A binding site made mostly of loops poses an awkward chemical problem: greasy side chains sit among exposed backbone, amides and positive charges, and a binder has to cover the grease without stranding the polar groups. This nanobody faced such a site on 5-carboxymethyl-2-hydroxymuconate isomerase from Rhodospirillales. All structures and binding effects described here were computed, not measured.

Target sequence: MPHLIIEYAAPLAEDINIQDLVEAVFTGAVQSGLFNTKAIKARAHACDNYWVGGTKQAFVHVEIKLLPGRNNDQKKDLTQRVFDQVSAHVKDDVAISVELNDLDANCYTKHS

Starting nanobody: EVQLVESGGGLVQAGGSLRLSCVASGIDLNTFGIAWYRQPPGNERDWVATINGVGTNYADSVKGRFTVSRDNAKNTLYLQMNSLEPEDTATYYCWDDDDVIWGQGTLVTVSS

Residues are numbered sequentially along each chain, without an antibody numbering scheme. Every swap was made in the binder, and each candidate was built on and compared with the running best, initially the starting nanobody.

## Candidate 1: positions 50 and 97

Threonine 50 to proline in CDR2 came with aspartate 97 to asparagine in CDR3. Thr50 had rested on the target's Gly69, while Asp97 lay against its Leu67 and formed a salt bridge with its Arg70.

The pair was predicted to bind far worse, and no reliable bound arrangement emerged. Asparagine lacks the charge for a salt bridge and proline can distort a strand, so either could have been responsible.

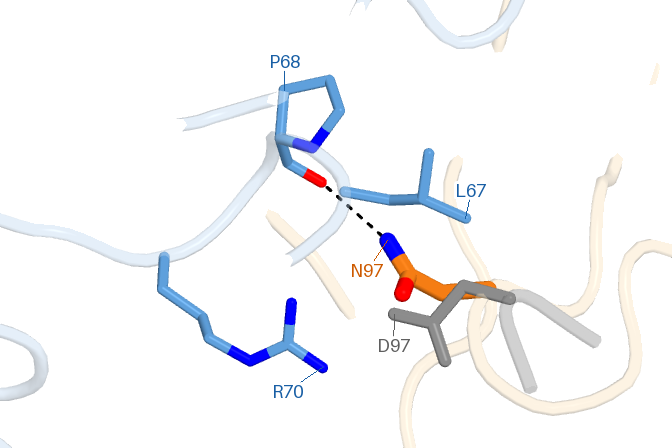
Aspartate 97 to asparagine near the target's Leu67, Pro68 and Arg70, with the old side chain gray, the new one orange and target residues blue. Dashes in these pictures mark polar contacts in a single prediction; the text follows the consensus of the predictions, so the two can differ.

## Candidate 2: positions 31 and 32

In CDR1, threonine 31 to glutamate accompanied phenylalanine 32 to tyrosine. Thr31 had no consistent contact, whereas Phe32 leaned on the target's Gly33 and Phe35.

Predicted binding was about the same. Tyr32 settled against the target's Asn36, which Glu31 only grazed, and the binder's Asp99 lost its hydrogen bond to the target's Ser112. Neither swap was kept.

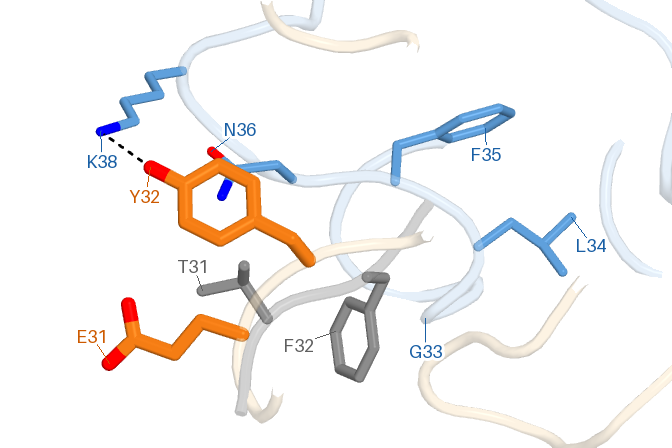
Phenylalanine 32 to tyrosine and threonine 31 to glutamate beside the target's Gly33, Phe35 and Asn36.

## Candidate 3: position 33

Glycine 33 to isoleucine added a branched side chain where CDR1 had only brushed the target's Leu34 and Arg70.

The candidate was predicted to bind about as well as before and was set aside. Ile33 packed against the target's Leu34 and Phe35, but the binder's Asp99 lost its bond to the target's Ser112, perhaps offsetting the gain.

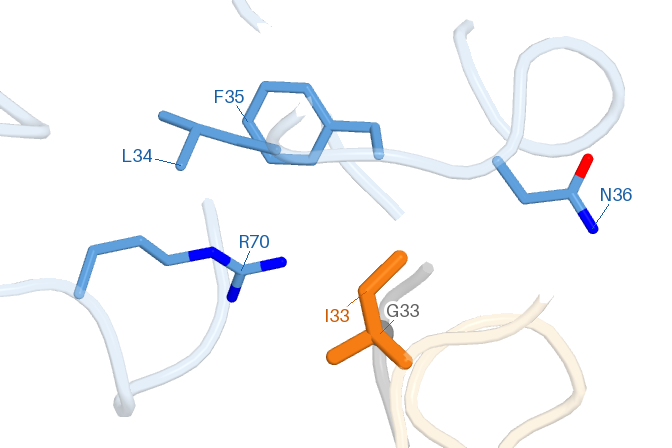
Glycine 33 to isoleucine near the target's Leu34, Phe35 and Arg70.

## Candidate 4: positions 98 and 100

Aspartate 98 to glutamate and valine 100 to leucine lengthened neighboring CDR3 side chains. Asp98 had touched the target's Asn36 and Ala39 and made a backbone hydrogen bond to its Lys110; Val100 lay on its Tyr108 and Lys110.

This version was predicted to bind worse. Leu100 kept the same partners, but Glu98 left the target's Asn36, and the binder's Phe32 came off the target's Phe35. The extra length may have fitted poorly, though neither swap could be singled out.

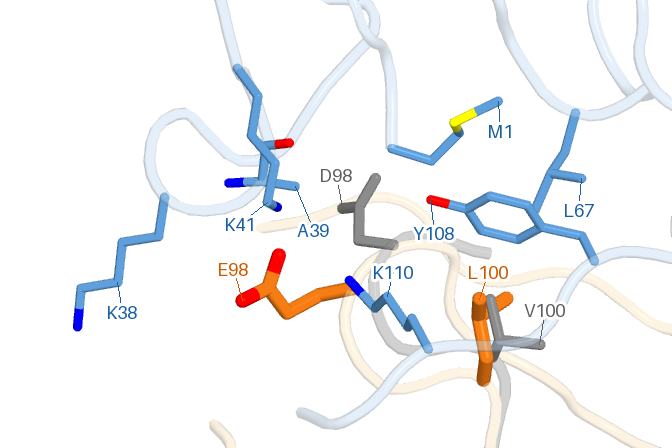
Aspartate 98 to glutamate and valine 100 to leucine by the target's Ala39, Tyr108 and Lys110.

## Candidate 5: position 32

Phenylalanine 32 to tyrosine came alone, on the ring that contacted the target's Gly33 and Phe35.

Predicted binding hardly moved, and the swap was dropped. Tyr32 lay against the target's Asn36 and Lys38, with a backbone hydrogen bond to Asn36, apparently an even trade of partners.

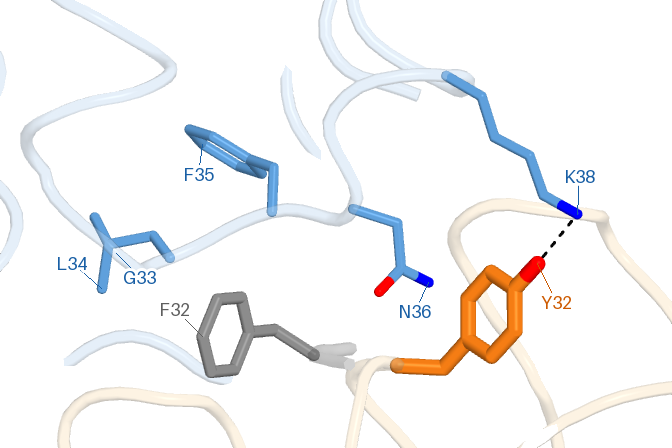
Phenylalanine 32 to tyrosine among the target's Gly33, Phe35, Asn36 and Lys38.

## Candidate 6: position 55

Glycine 55 to serine put a hydroxyl on a CDR2 residue that had skimmed the target's Gln74.

No real change in binding was predicted, so glycine stayed. Ser55 hydrogen-bonded to Gln74, but the binder's Val54 lost its packing on the target's Leu34 and Gln74, and its Glu44 left the target's Asn106. Those losses may have canceled the new bond.

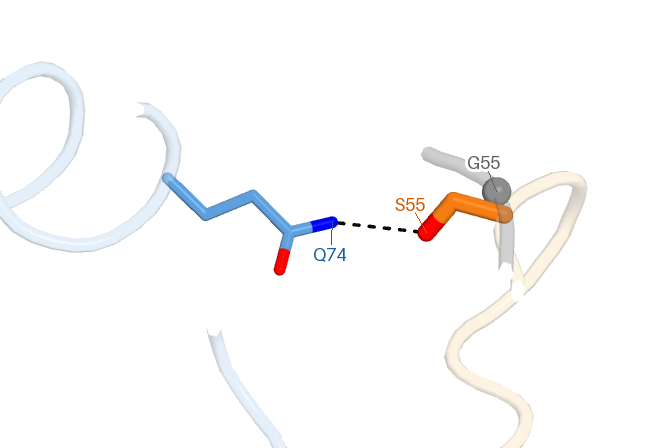
Glycine 55 to serine next to the target's Gln74.

## Candidate 7: position 53

Glycine 53 to leucine altered a CDR2 residue whose backbone hydrogen-bonded to the backbone of the target's Gly33.

The candidate was predicted to bind much as before and was not retained. Leu53 lost the bond and made only glancing contact, suggesting that this bond contributed little.

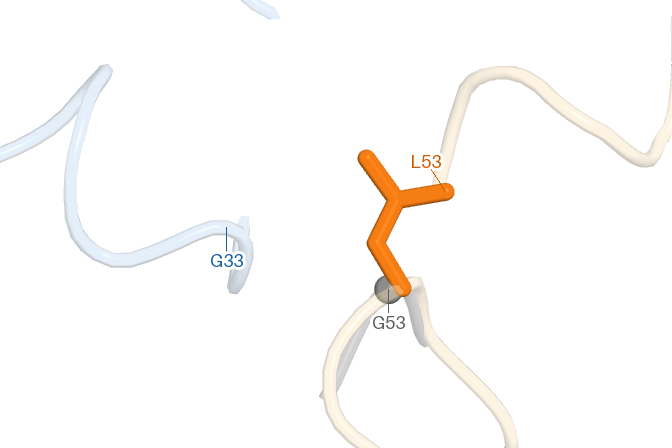
Glycine 53 to leucine beside the target's Gly33.

## Candidate 8: positions 52 and 99

Asparagine 52 to phenylalanine in CDR2 was paired with aspartate 99 to alanine in CDR3. Asn52 had hovered near the target's Gly33, Leu34 and Gln74, and Asp99 hydrogen-bonded to its Ser112.

Together they were predicted to bind better, becoming the running best. Phe52 packed against the target's Gly69 and Arg70, while Ala99 only grazed its Lys110 and Ser112. The binder's Val54 lost contact with the target's Leu34 and Gln74. The ring plausibly filled space that asparagine had left open, although removing the aspartate may also have helped.

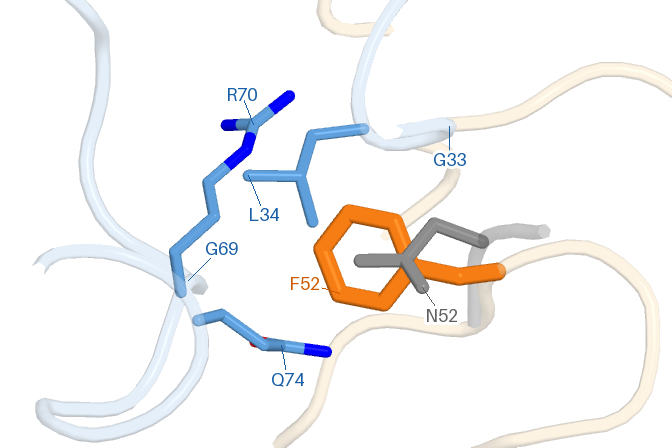
Asparagine 52 to phenylalanine among the target's Leu34, Gly69, Arg70 and Gln74.

## Candidate 9: position 98

Aspartate 98 to arginine reversed a charge. In the running best, Asp98 packed against and hydrogen-bonded to the target's Asn36, and its backbone bonded to the target's Lys110.

Binding was predicted to be far worse, with no dependable model of the complex. A long, positive side chain probably suited neither the space nor the nearby lysine.

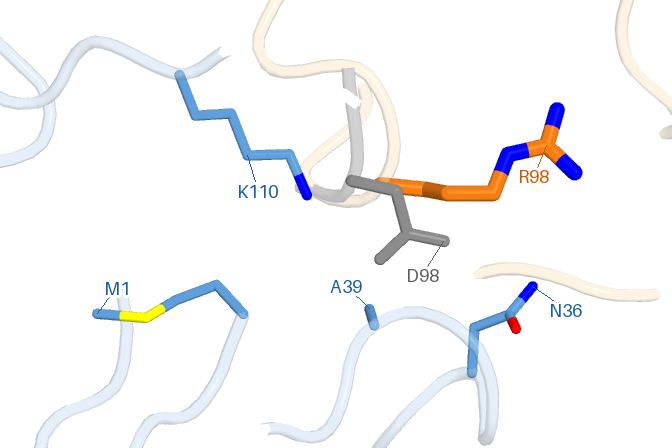
Aspartate 98 to arginine near the target's Asn36, Ala39 and Lys110.

## Candidate 10: position 33

Glycine 33 to isoleucine returned, now alongside the binder's Phe52 and Ala99. Here the glycine had no consistent target contact.

This time the swap was predicted to bind better, and it joined the running best. Ile33 again met the target's Leu34 and Phe35, while the binder's Phe32 left Phe35 and its Thr50 and Phe52 left the target's Gly69. Covering that greasy patch likely helped. With Asp99 already gone, there was also no bond from it to lose, one possible reason the same swap fared differently.

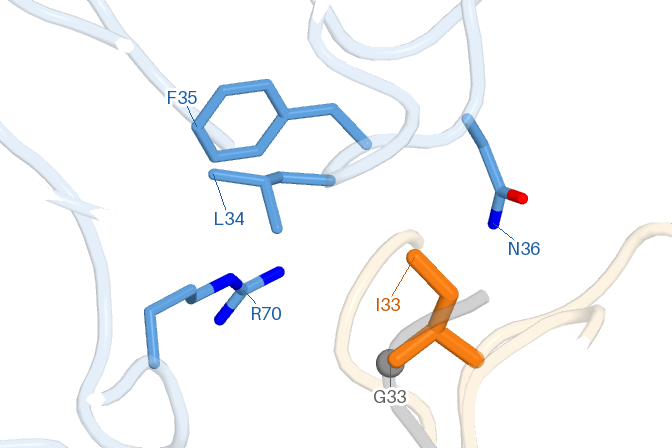
Glycine 33 to isoleucine by the target's Leu34, Phe35 and Asn36.

## Candidate 11: positions 33 and 98

Isoleucine 33 to leucine came with aspartate 98 to proline. Ile33 had covered the target's Leu34 and Phe35. Asp98 touched its Asn36 and Ala39 and held its Lys110 through a backbone hydrogen bond and a salt bridge.

The result was predicted to bind far worse. Leu33 barely reached the target's Leu34 and Arg70. Pro98 touched the target's Asn36 and made backbone bonds to its Lys110 and Ser112, but the salt bridge was gone, and the binder's Asp97 slipped off the target's Leu67. Poorer packing and lost charge could both have mattered, outweighing contacts gained in CDR2.

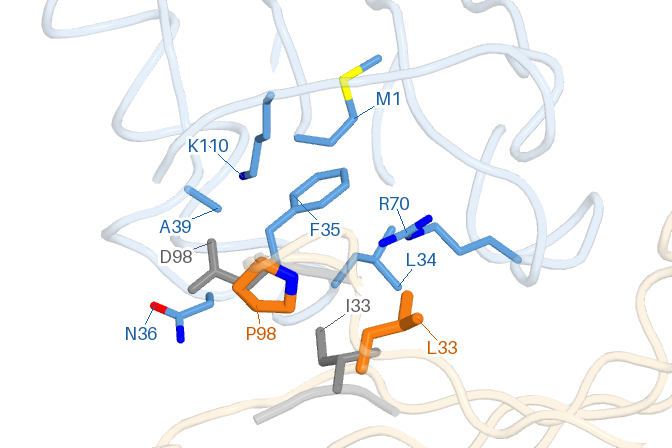
Aspartate 98 to proline and isoleucine 33 to leucine near the target's Leu34, Phe35, Asn36 and Lys110.

## Candidate 12: positions 97 and 100

Aspartate 97 to glutamate was combined with valine 100 to alanine. Asp97 had engaged the target's Leu67 and Arg70, and Val100 its Tyr108 and Lys110.

The combination was predicted to bind better and became the running best. Both new residues kept those partners, while the binder's Phe52 left the target's Arg70 and its Glu44 left the target's Asn106. The contacts did not explain the gain, though glutamate's longer reach might have eased the salt bridge with Arg70.

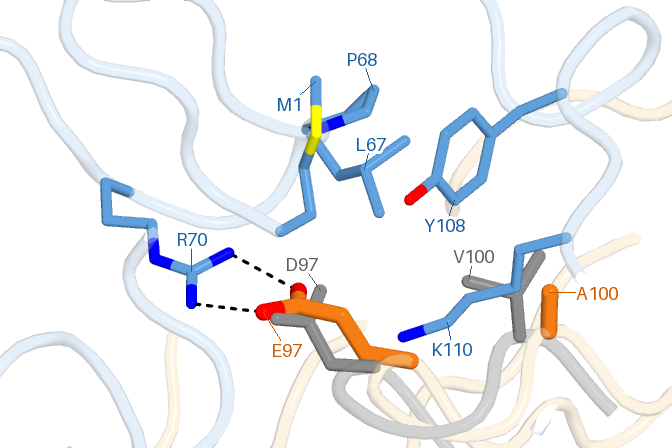
Aspartate 97 to glutamate and valine 100 to alanine with the target's Leu67, Arg70, Tyr108 and Lys110.

## Candidate 13: positions 28 and 31

Aspartate 28 to alanine and threonine 31 to aspartate moved a charge along CDR1. Asp28 had no regular partner, while Thr31 now made a backbone hydrogen bond to the target's Asn36.

Predicted binding stayed level, and neither swap was adopted. Ala28 remained out of contact and Asp31 merely brushed Asn36, so that bond seemed dispensable.

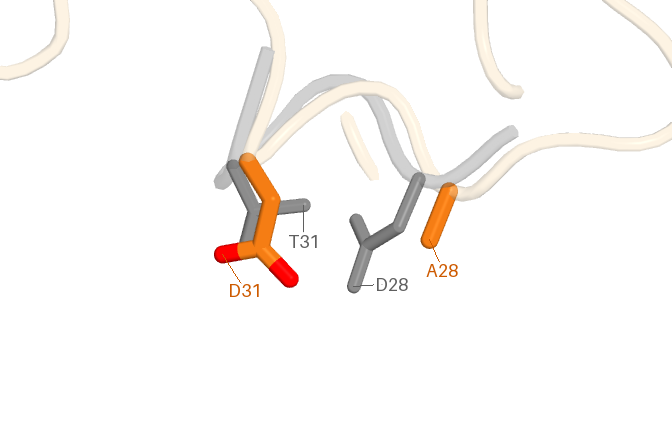
Threonine 31 to aspartate and aspartate 28 to alanine, with no target residue close enough to draw.

## Candidate 14: positions 32 and 95

Phenylalanine 32 to threonine and tryptophan 95 to alanine removed aromatic rings. Phe32 by now only skimmed the target's Asn36, but Trp95 in CDR3 rested on its Leu67 and Ala105.

This candidate was predicted to bind far worse. Thr32 still grazed Asn36, Ala95 had no lasting contact, and the binder's Ala100 left the target's Tyr108. New contacts from the binder's Ile33 and Asp98 did not compensate. Losing tryptophan's broad surface was the likelier cause, though that swap was never tested alone.

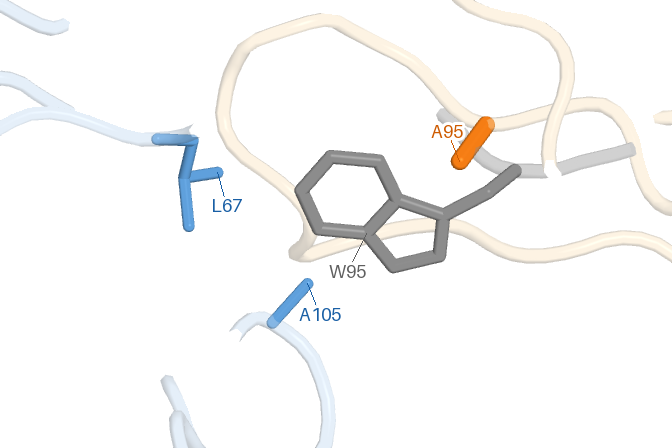
Tryptophan 95 to alanine opposite the target's Leu67 and Ala105.

## Candidate 15: positions 32 and 57

Phenylalanine 32 to tyrosine accompanied asparagine 57 to valine. Phe32 lightly touched the target's Asn36, while Asn57 in CDR2 hydrogen-bonded to the target's Gly69 backbone and its Gln74.

Far worse binding was predicted. Tyr32 lost consistent contact, and Val57 simply rested on Gly69, although the binder's Phe52 regained the target's Arg70. Since tyrosine had been neutral in an earlier setting, suspicion fell on valine, whose side chain cannot form hydrogen bonds.

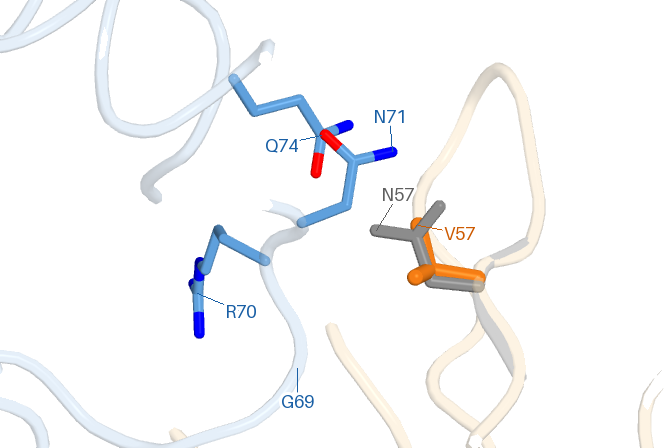
Asparagine 57 to valine near the target's Gly69, Asn71 and Gln74.

## Candidate 16: position 97

Glutamate 97 to aspartate shortened the acid that lay on the target's Leu67 and paired with its Arg70.

The reversion was predicted to bind worse, although Asp97 kept both interactions. This isolated a preference for glutamate, at least with alanine at binder position 100, perhaps through better salt bridge geometry.

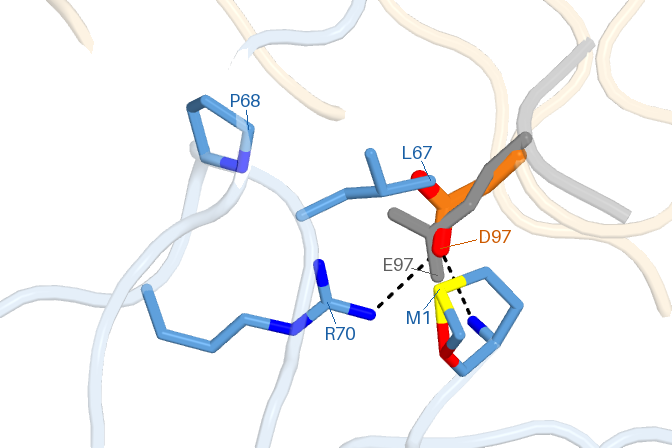
Glutamate 97 to aspartate beside the target's Leu67, Pro68 and Arg70.

## Candidate 17: positions 54 and 56

Valine 54 to glycine and threonine 56 to isoleucine changed CDR2. Val54 only just reached the target's Gly33, and Thr56 had no stable contact.

The pair was predicted to bind about equally well and was left behind. Gly54 still skimmed the target's Gly33 and Ile56 found no partner, as suits peripheral positions.

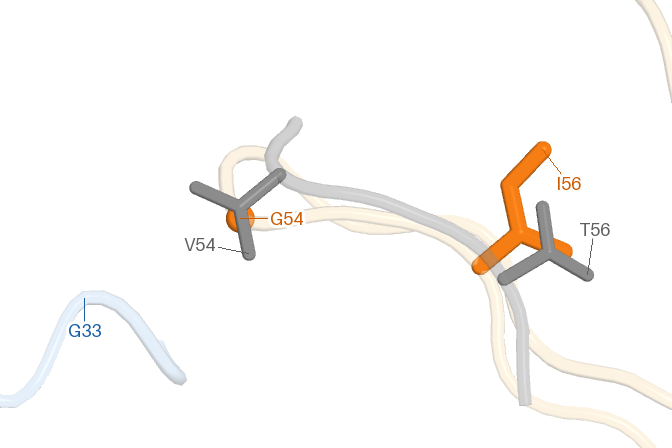
Valine 54 to glycine and threonine 56 to isoleucine near the target's Gly33.

## Candidate 18: position 28

Aspartate 28 to alanine, on its own, removed a CDR1 charge with no steady partner.

Predicted binding was essentially unchanged, and aspartate stayed. Ala28 also made no lasting contact, so the charge was probably too distant to matter.

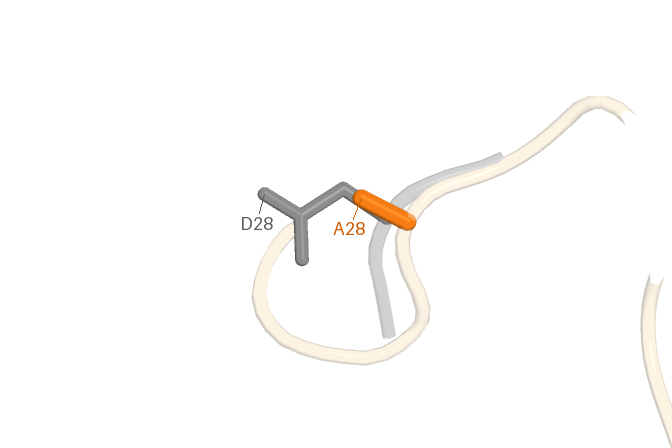
Aspartate 28 to alanine, with no target residue near enough to show.

## Candidate 19: positions 52 and 97

Phenylalanine 52 to aspartate came with glutamate 97 to aspartate. Phe52 now rested on the target's Leu34, and Glu97 engaged its Leu67 and Arg70.

The candidate was predicted to bind far worse. Asp52 took over the salt bridge to Arg70, leaving Asp97 only its packing on Leu67, while the binder's Thr50 regained the target's Gly69. The drop exceeded that from shortening position 97 alone, suggesting a further cost from losing the ring or making the acids compete for one arginine.

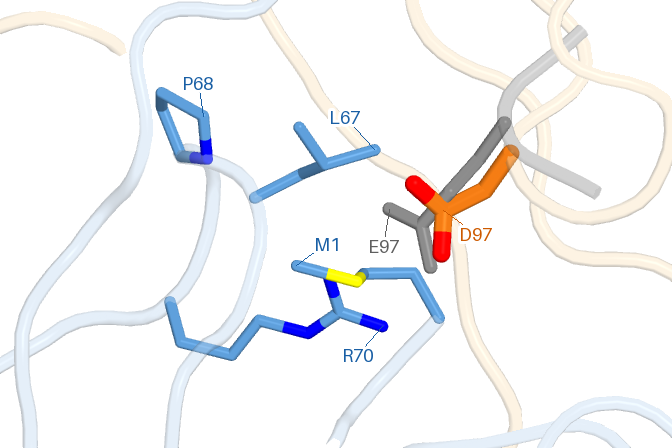
Glutamate 97 to aspartate near the target's Leu67, Pro68 and Arg70.

## What the predictions favor

Candidate 12 was the overall best, carrying Ile33, Phe52, Glu97, Ala99 and Ala100. It was predicted to bind far better than the starting nanobody, with moderate confidence in the modelled interface.

Final nanobody: EVQLVESGGGLVQAGGSLRLSCVASGIDLNTFIIAWYRQPPGNERDWVATIFGVGTNYADSVKGRFTVSRDNAKNTLYLQMNSLEPEDTATYYCWDEDAAIWGQGTLVTVSS

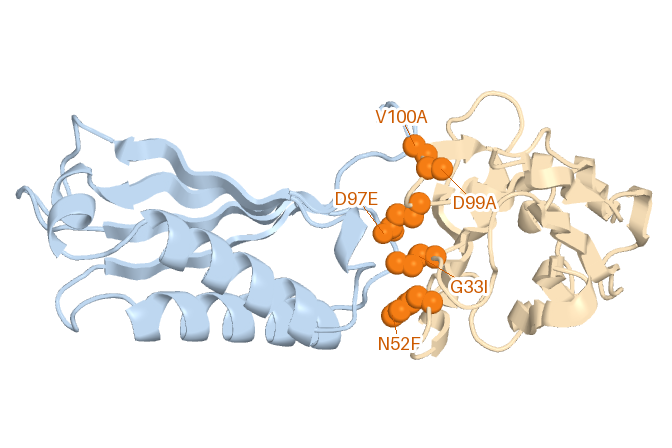
The whole final complex, with the target pale blue, the binder pale orange and side chains that differ from the start as orange spheres.

The predictions favored hydrophobic cover for the target's greasy loops: the binder's Ile33 on Phe35, its Phe52 on Leu34, and its Trp95 on Leu67 and Ala105. The binder's framework added Tyr37 and Trp102 against Ala105, Trp47 against Gly69 and Arg45 bonded to Asn106, though these were never varied.

For the polar groups, the predictions favored glutamate at binder position 97 for the target's Arg70, aspartate at 98 for its Asn36 and Lys110, and asparagine at 57 for its Gly69 backbone and Gln74. Alanine sufficed at binder positions 99 and 100, while 28, 31 and 53 through 56 tolerated the swaps tried.

The clearest things to avoid were arginine at binder position 98 and a shorter acid at 97. On the evidence of paired swaps, the predictions also argued against stripping the rings from 52 or 95, making 57 hydrophobic, neutralizing 97, or putting glutamate or proline at 98.